The surface this antibody Fv covers on its target, a KTSC domain-containing protein from Proteus, is mostly helical. Aromatic and aliphatic side chains mix with small and polar ones, while neighboring loops and strands add tyrosines and charged residues. All structures and binding effects described here come from computation, not measurement.

Target sequence: MDKIYIASSKIISVAYDYQTKMLEIDCKHGEQYRYKEVPFSIYQGLMASNSKKKFFHAMIEHKYPYN

Starting antibody: VH: QVQLVQSGAEVKKPGSSVKVSCKASGYNFSDYITSWVRQAPGQGLEYLGYIIPLADHTNYNEKFKGRVTITADKSTSTAYMELSSLRSEDTAVYYCARGEKLFKFKDKRYVWGQGTMVTVSS VL: DVVMTQSPLSLPVTLGQPASISCRSSQSVTGNDGISYLNWFQQRPGQSPRRLIYKGSNRDSGVPDRFSGSGSGTDFTLKISRVEAEDVGVYYCMQYYHLPRTFGQGTKLEIK

Co-folded model of the target and the binder:
């Protein structure tokens, strides 16, 4: 699963596993969240958005199970 | 019970703009992508773009870049598509459609509005 | 943009006979997960489109089992095992793996 690095105030990198529907978000302060059951359309929207931080807060954070 | 109801037919002159509305009912509007598609008379379907209302996130077909704007009003469960600088080749039926579900459950039926005829003539 | 090419564009079929519609994409629309992000739509005369098949091979709710979708990567097929009069219309494939989302040109199915 290849990481994509992002210029954001919160998010460092994004990785998406098409097989497991897992979205991996590396945050500042060293935290890593693995969001489960993330539809492809959410990943596609995140990567196509002008503000990935805004998209993340609206659509991903607190919307999917994670560990 | 799930339905999308679009605004009525419009006749426009070249160079003007049109704004088509799409009112959703029977489902949670913010849980889905809303897409816009058009069909010129006797022609095939052409994808214009989509909105994810909760994020106010849009993506457009580059063919229409600078001319199409898709918006939504979450409080009224209504999506809008505006096309500017109209040309005769923009004469078409414009559809909205409920696309992929974004939360909790697997996708269900793709639901279409009834279509809005936009005629561009001098 | 990913170009979706349908074949044939016009498909006259005898009632009760099978029909087959091809859709080819200029780039793969199948992810590493093996999922094809490809829909098939039916548009009956004078009606809005209706989804028949999603993710390449899954029938939508209420779609008769005479409709089946198959394929992966760049090559997809919609089959109707026995054509009925109500199947008259135009059939479109649509990919949503790449942005922008794109349709094929359509295949007009007619009873001859």
């Amino acid at each position: 699963m290849d990481k994509i690095y992002i210029a954001s105030s919160k998010i460092i990198s994004v990785a998406y596993d098409y097989q497991t529907k897992m979205l991996e978000i590396d945050c500042k302060h060293g935290e890593q969240y693995r969001y489960k059951e993330v539809p492809f359309s959410i990943y596609q929207g995140l990567m196509a958005s002008n503000s990935k931080k805004k998209f993340f807060h609206a659509m991903i954070e607190h919307k999917y199970p994670y560990n | 019970q799930v339905q999308l109801v679009q605004s009525g037919a419009e006749v426009k002159k070249p160079g003007s703009s049109v704004k088509v509305s799409c009112k959703a009912s029977g489902y949670n509007f913010s849980d889905y992508i809303t897409s816009w598609v058009r069909q010129a008379p006797g022609q095939g379907l052409e994808y214009l773009g989509y909105i994810i209302p909760l994020a106010d996130h849009t993506n457009y077909n580059e063919k229409f870049k600078g001319r199409v704007t898709i918006t939504a009003d979450k409080s009224t469960s209504t999506a809008y598509m505006e096309l500017s600088s109209l040309r005769s080749e923009d004469t078409a039926v414009y559809y909205c459609a409920r696309g992929e579900k974004l939360f909790k459950f697997k996708d269900k039926r793709y639901v279409w509005g009834q279509g809005t005829m936009v005629t561009v003539s001098s | 943009d990913v170009v979706m090419t349908q074949s044939p564009l016009s498909l006259p079929v005898t009632l009760g006979q099978p029909a087959s519609i091809s859709c080819r994409s200029s780039q793969s629309v199948t992810g590493n997960d093996g999922i094809s992000y490809l829909n098939w739509f039916q548009q009956r005369p004078g009606q809005s489109p209706r989804r028949l098949i999603y993710k390449g091979s899954n029938r939508d709710s209420g779609v008769p089992d005479r409709f089946s979708g198959s394929g992966s990567g760049t090559d997809f097929t919609l089959k109707i095992s026995r054509v009925e009069a109500e199947d008259v219309g135009v059939y479109y494939c649509m990919q949503y793996y790449h942005l922008p989302r794109t349709f094929g040109q359509g295949t007009k199915l007619e009873i001859k």

Numbering runs sequentially along each chain, not by an antibody scheme. At the start, heavy-chain CDR-H2 lies against target F55 and M59, and CDR-H3 reaches target I42, M59, K63 and Y64. The light-chain loops cover target Y18, Q19, F40 and Q44. Each candidate is made from, and compared with, the best design so far, called the parent sequence.

Following heavy-chain F103→L + light-chain Y97→F, predicted binding is enhanced. Light-chain F97 keeps the tyrosine's packing against target Y18 and F40 and its backbone hydrogen bond to Q44, so the hydroxyl appears dispensable. Heavy-chain L103 gives up target M59 and only grazes K63 and Y64, while heavy-chain K104 gains a salt bridge to target E37. Neither replacement can be credited alone, and both are carried forward.

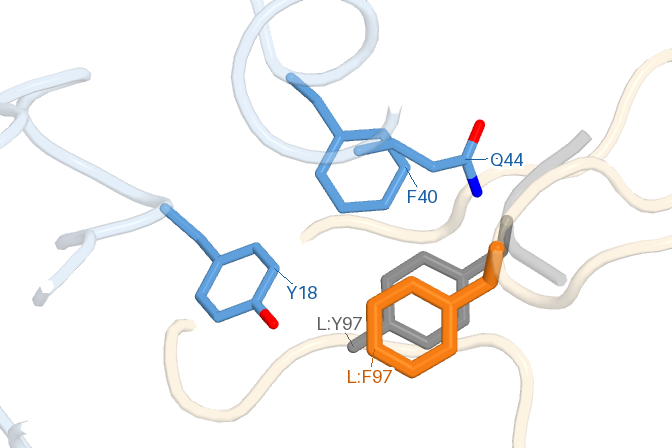
Light-chain Y97→F is shown with the old side chain gray, the new one orange, and target Y18, F40 and Q44 blue. The close-ups each come from a single predicted structure, whose polar contacts are dashed; the text counts only contacts that most of the models share.

Benchmarked against the parent sequence, the heavy-chain F105→T candidate ranks higher for predicted binding. Neither residue holds a steady contact with the target, but heavy-chain L102 now meets target M59, and heavy-chain L103 settles against target K63. The effect may be indirect, through the shape of CDR-H3. The replacement is kept.

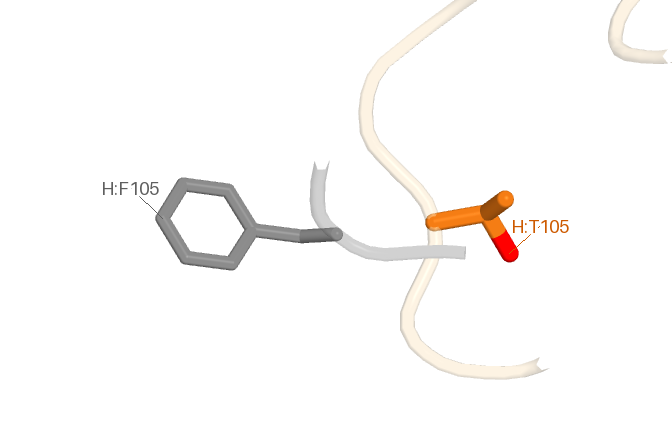
Heavy-chain F105→T is shown with no target residue near enough to draw.

With heavy-chain Y50→A + L103→V, computed binding comes out far weaker than for the parent sequence. Heavy-chain Y50 had only brushed target G45, while heavy-chain L103 rested on target K63. The candidate cannot be placed reliably, so its contacts are unknown. Shrinking both side chains may remove support for the loops, and both replacements are dropped.

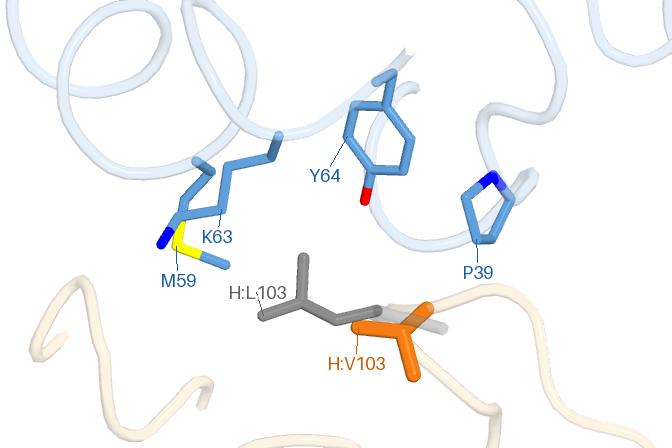
Heavy-chain L103→V is shown with target P39, M59, K63 and Y64.

Following heavy-chain L54→Q in CDR-H2, modelled binding is reduced. Glutamine still lies against target M59, and heavy-chain L103 even gains contact with target Y64. A polar amide is probably a poorer partner than leucine for the nonpolar methionine, so leucine stays.

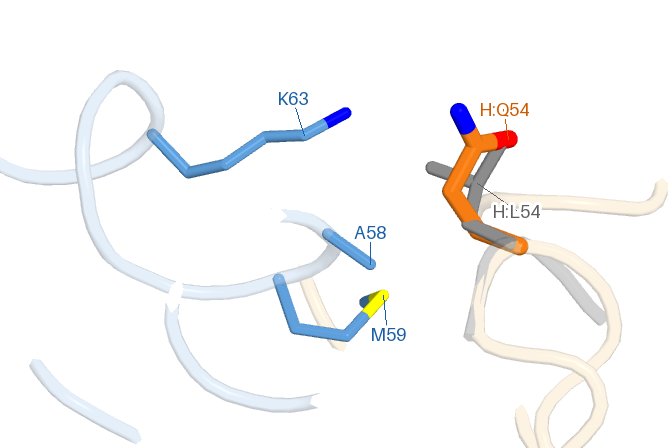
Heavy-chain L54→Q appears beside target A58, M59 and K63.

Set against the parent sequence, heavy-chain L54→I ranks lower for predicted binding. Isoleucine keeps the contact with target M59 and heavy-chain L103 gains M59 and Y64, but heavy-chain A55 and L102 both lose that methionine. Light-chain D33 also loses a hydrogen bond to the backbone of target Y18. Shape seems to matter as well as hydrophobicity, since isoleucine branches closer to the backbone. Leucine is retained.

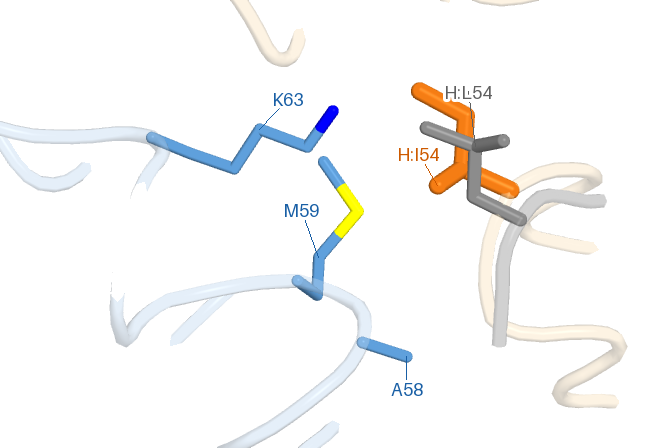
Heavy-chain L54→I appears beside target A58, M59 and K63.

With heavy-chain L102→R, binding is expected to be far weaker. Leucine sits against target I42 and M59 and makes a backbone hydrogen bond to Y64, whereas the arginine candidate yields no trustworthy arrangement. A long, charged side chain plausibly fits badly on this nonpolar patch. The parent sequence stands.

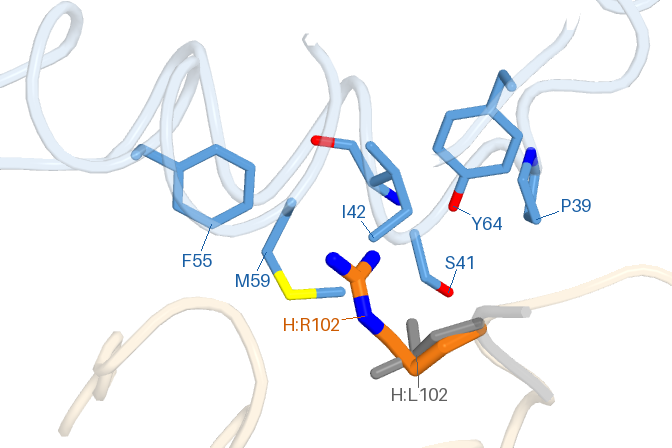
Heavy-chain L102→R is laid onto the parent's pose, among target P39, S41, I42, F55, M59 and Y64.

Following light-chain G31→T in CDR-L1, predicted binding is greatly enhanced. Glycine hardly reaches target Y18, but threonine packs against it, and light-chain I35 joins in. Light-chain D33 trades its contacts with that tyrosine for a backbone hydrogen bond to target Q19. Farther off, heavy-chain L103 gains target Y64 and heavy-chain A55 loses target M59. Better cover for target Y18, perhaps with a stiffer loop, is the likely benefit. Threonine enters the parent sequence.

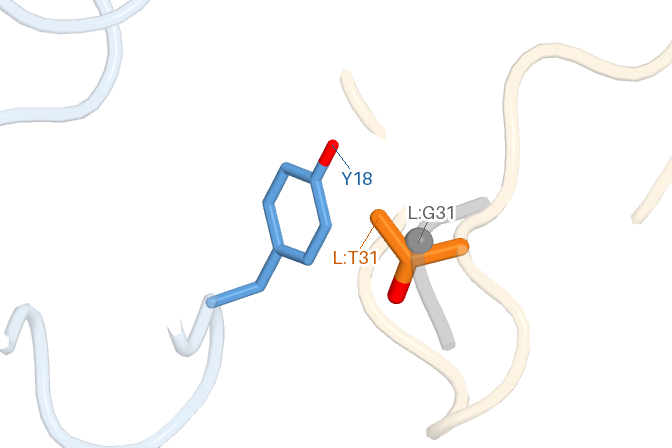
Light-chain G31→T is shown next to target Y18.

Benchmarked against this new parent, light-chain H98→D in CDR-L3 ranks lower for modelled binding. Both side chains merely skim target Q44, so the contacts do not explain the difference. Histidine stays.

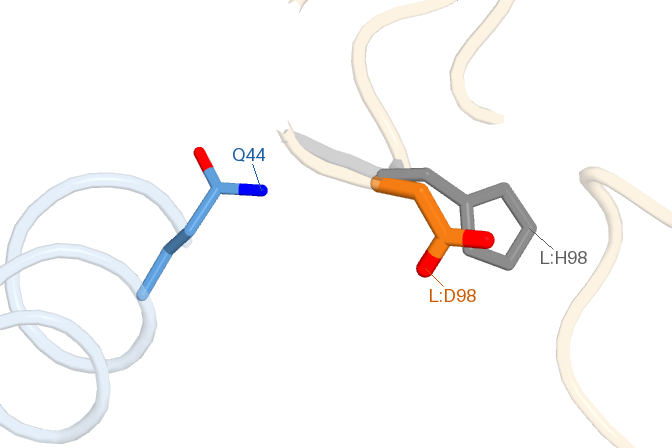
Light-chain H98→D is shown next to target Q44.

With heavy-chain L103→F + light-chain L99→A, predicted binding comes out far weaker. Phenylalanine regains target M59, but alanine lacks leucine's contact with target Q44. The hydrogen bond from heavy-chain E100 to target S41 disappears, as does the packing of light-chain Y96 against target F40. The shortened light-chain residue is a plausible cause, though the pair cannot be separated, and neither is kept.

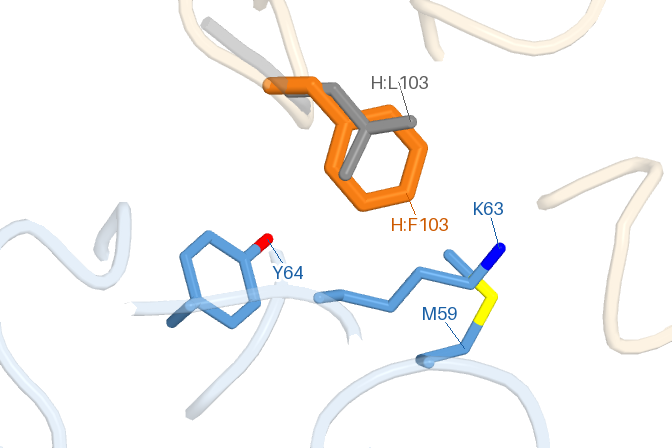
Heavy-chain L103→F is drawn with target M59, K63 and Y64.

Following heavy-chain Y50→R + N59→T, computed binding is sharply reduced. Before and after, these CDR-H2 positions only graze target G45 and A48, respectively. The losses lie elsewhere, between heavy-chain E100 and target S41 and between light-chain Y96 and target F40. One or both replacements may disturb how the loops sit together, and both are set aside.

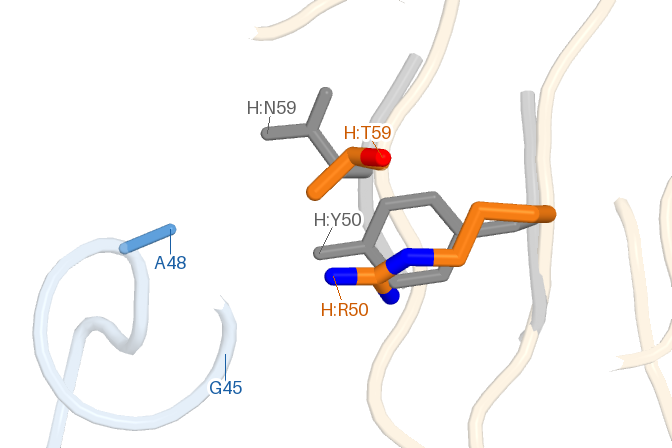
Heavy-chain Y50→R + N59→T is drawn with target G45 and A48.

Compared with the parent sequence, heavy-chain A55→L ranks far lower for predicted binding. Alanine touches target F55, and leucine extends to A58 and M59 as well. However, heavy-chain H57 loses target A48 and heavy-chain L103 loses target K63. The extra bulk may push neighboring residues out of place, so added contact need not mean a better fit. Alanine remains.

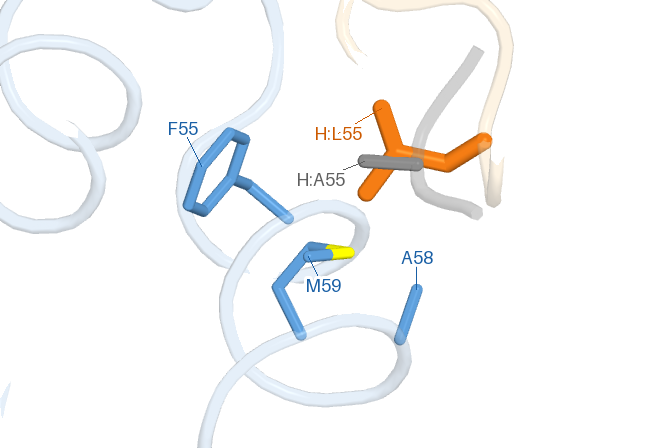
Heavy-chain A55→L appears beside target F55, A58 and M59.

With heavy-chain L102→Y, modelled binding comes out far weaker. Tyrosine preserves the contact with target I42 and the backbone bond to Y64, and it adds M59. Yet heavy-chain E100 loses its bond to target S41, and heavy-chain L103 leaves target Y64. The ring is probably too large to fit without shifting CDR-H3, and leucine stays.

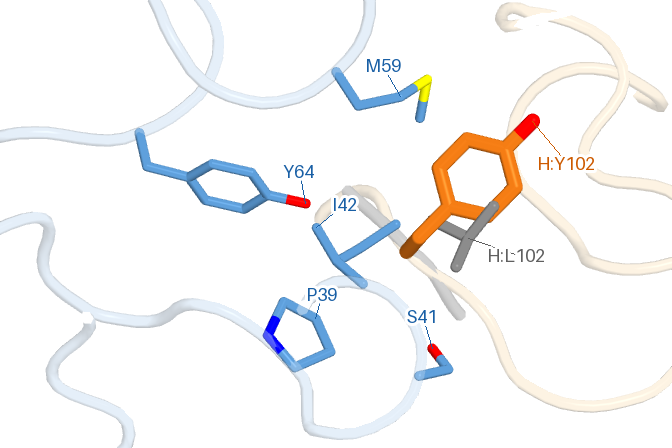
Heavy-chain L102→Y is shown among target P39, S41, I42, M59 and Y64.

Following light-chain L99→F, predicted binding is greatly reduced. Although larger than leucine, phenylalanine makes no lasting contact with target Q44, and the bond from heavy-chain E100 to target S41 is lost. This single replacement suggests that the site depends on leucine's particular size and shape. The parent sequence is unchanged.

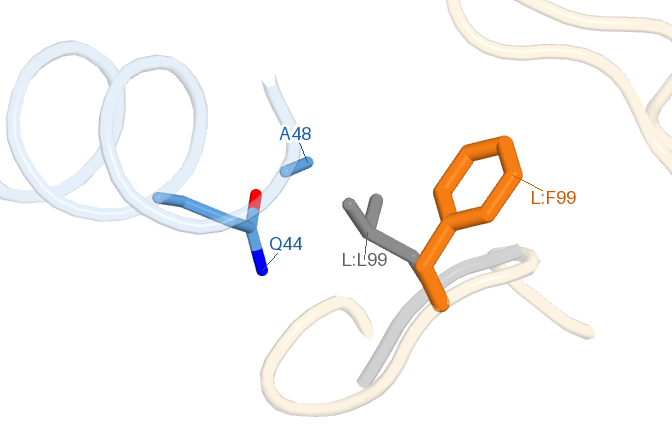
Light-chain L99→F is drawn with target Q44 and A48.

Benchmarked against the parent sequence, heavy-chain L54→F + light-chain R101→K ranks far lower for computed binding. Phenylalanine keeps target M59 and reaches K63, but heavy-chain I52 and A55 lose target F55, and heavy-chain H57 loses target G45. Light-chain R101 had brushed target S41 and Q44, whereas lysine brushes only Q44. Displacement of CDR-H2 could explain the result, although the lysine may contribute. Neither is carried forward.

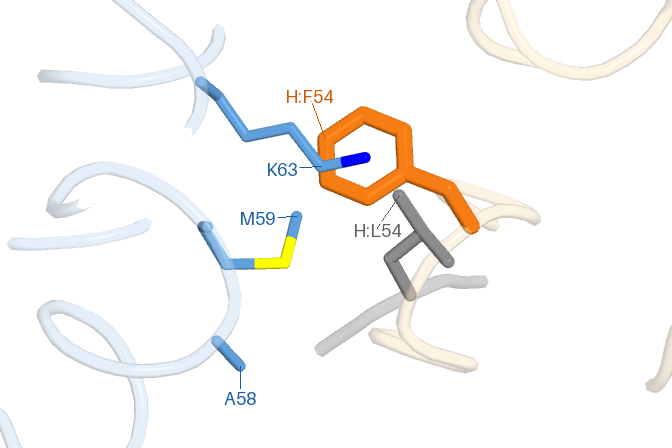
Heavy-chain L54→F appears beside target A58, M59 and K63.

With light-chain T31→L, binding is expected to be weaker. Leucine still lies against target Y18, but the hydrogen bonding between light-chain D33 and target Q19 rearranges. Light-chain R101 gains a bond to target Q44, while heavy-chain E100 and L103 lose target S41 and Y64, respectively. The compact threonine seems to cover the tyrosine with less disturbance, and it is retained.

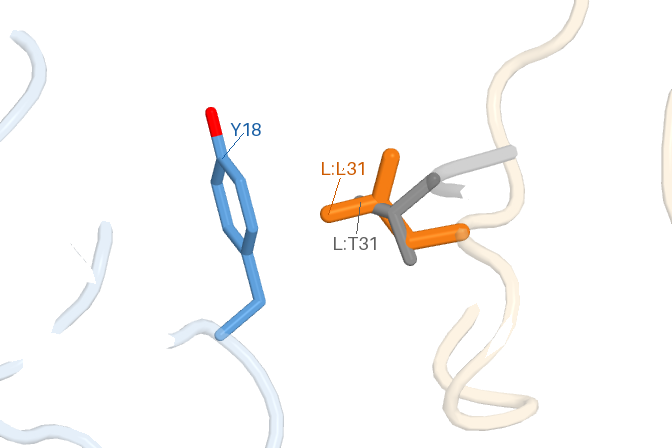
Light-chain T31→L is shown next to target Y18.

Following heavy-chain A55→D + light-chain L99→A, predicted binding falls steeply, and no dependable pose emerges. The original residues meet target F55 and Q44, respectively. A carboxylate beside a nonpolar ring could be costly, as could shortening the leucine, but their shares are unknown. Both replacements are dropped.

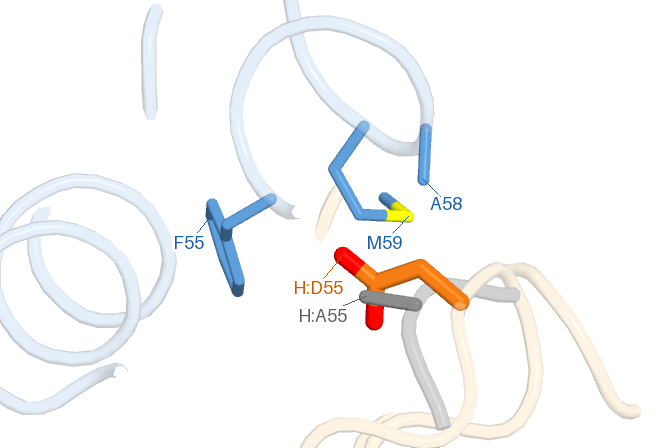
Heavy-chain A55→D is laid onto the parent's pose, beside target F55, A58 and M59.

Set against the parent sequence, light-chain Y37→D + L99→N ranks far lower for modelled binding. The tyrosine had packed against target Y18 and F40, and the leucine against Q44. The new complex is too uncertain to read, but smaller polar residues presumably cannot supply that packing. Neither is kept.

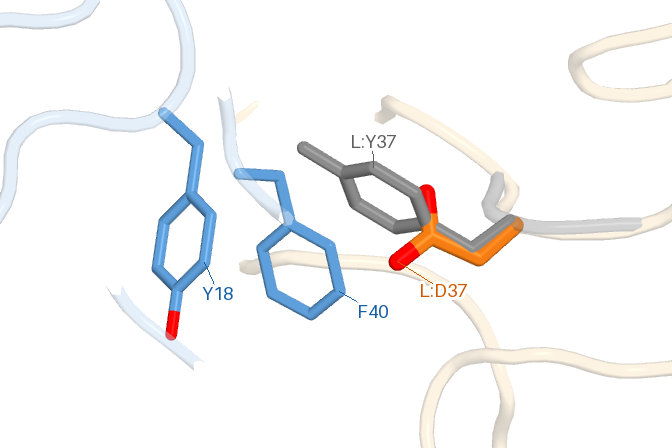
Light-chain Y37→D is laid onto the parent's pose, beside target Y18 and F40.

The best design of the series carries heavy-chain F103→L + F105→T and light-chain G31→T + Y97→F. It ranks far above the start for predicted binding, and its interface is modelled with confidence.

Its sequence: VH: QVQLVQSGAEVKKPGSSVKVSCKASGYNFSDYITSWVRQAPGQGLEYLGYIIPLADHTNYNEKFKGRVTITADKSTSTAYMELSSLRSEDTAVYYCARGEKLLKTKDKRYVWGQGTMVTVSS VL: DVVMTQSPLSLPVTLGQPASISCRSSQSVTTNDGISYLNWFQQRPGQSPRRLIYKGSNRDSGVPDRFSGSGSGTDFTLKISRVEAEDVGVYYCMQYFHLPRTFGQGTKLEIK

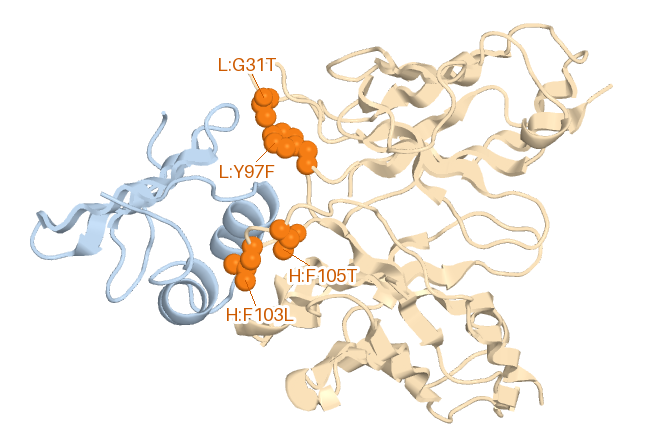
The whole complex is shown with the target pale blue, the antibody pale orange, and side chains that differ from the start as orange spheres.

Against this target, the predictions favor closely fitted, mostly nonpolar side chains. Around target Y18 and F40, they favor a compact threonine at light-chain 31 and aromatic rings at light-chain 37 and 97. Target Q44 takes backbone hydrogen bonds from light-chain Y96 and F97, with light-chain L99 alongside. Around target F55 and M59, heavy-chain I52 and H57 accompany a preferred leucine at 54 and a small alanine at 55. In CDR-H3, the favored combination has heavy-chain L102 on target I42, heavy-chain L103 on target K63 and Y64, and threonine at heavy-chain 105. Heavy-chain E100 and K104 add polar links to target S41 and E37, and many lower-ranked candidates lose the first of these.

The predictions argue against extra bulk at heavy-chain 55 and 102 or light-chain 99, polarity or altered branching at heavy-chain 54, arginine at heavy-chain 102, and aspartate at light-chain 98. Replacing heavy-chain Y50 or light-chain Y37, or shrinking light-chain L99, also looks unfavorable, though that evidence comes only from paired replacements.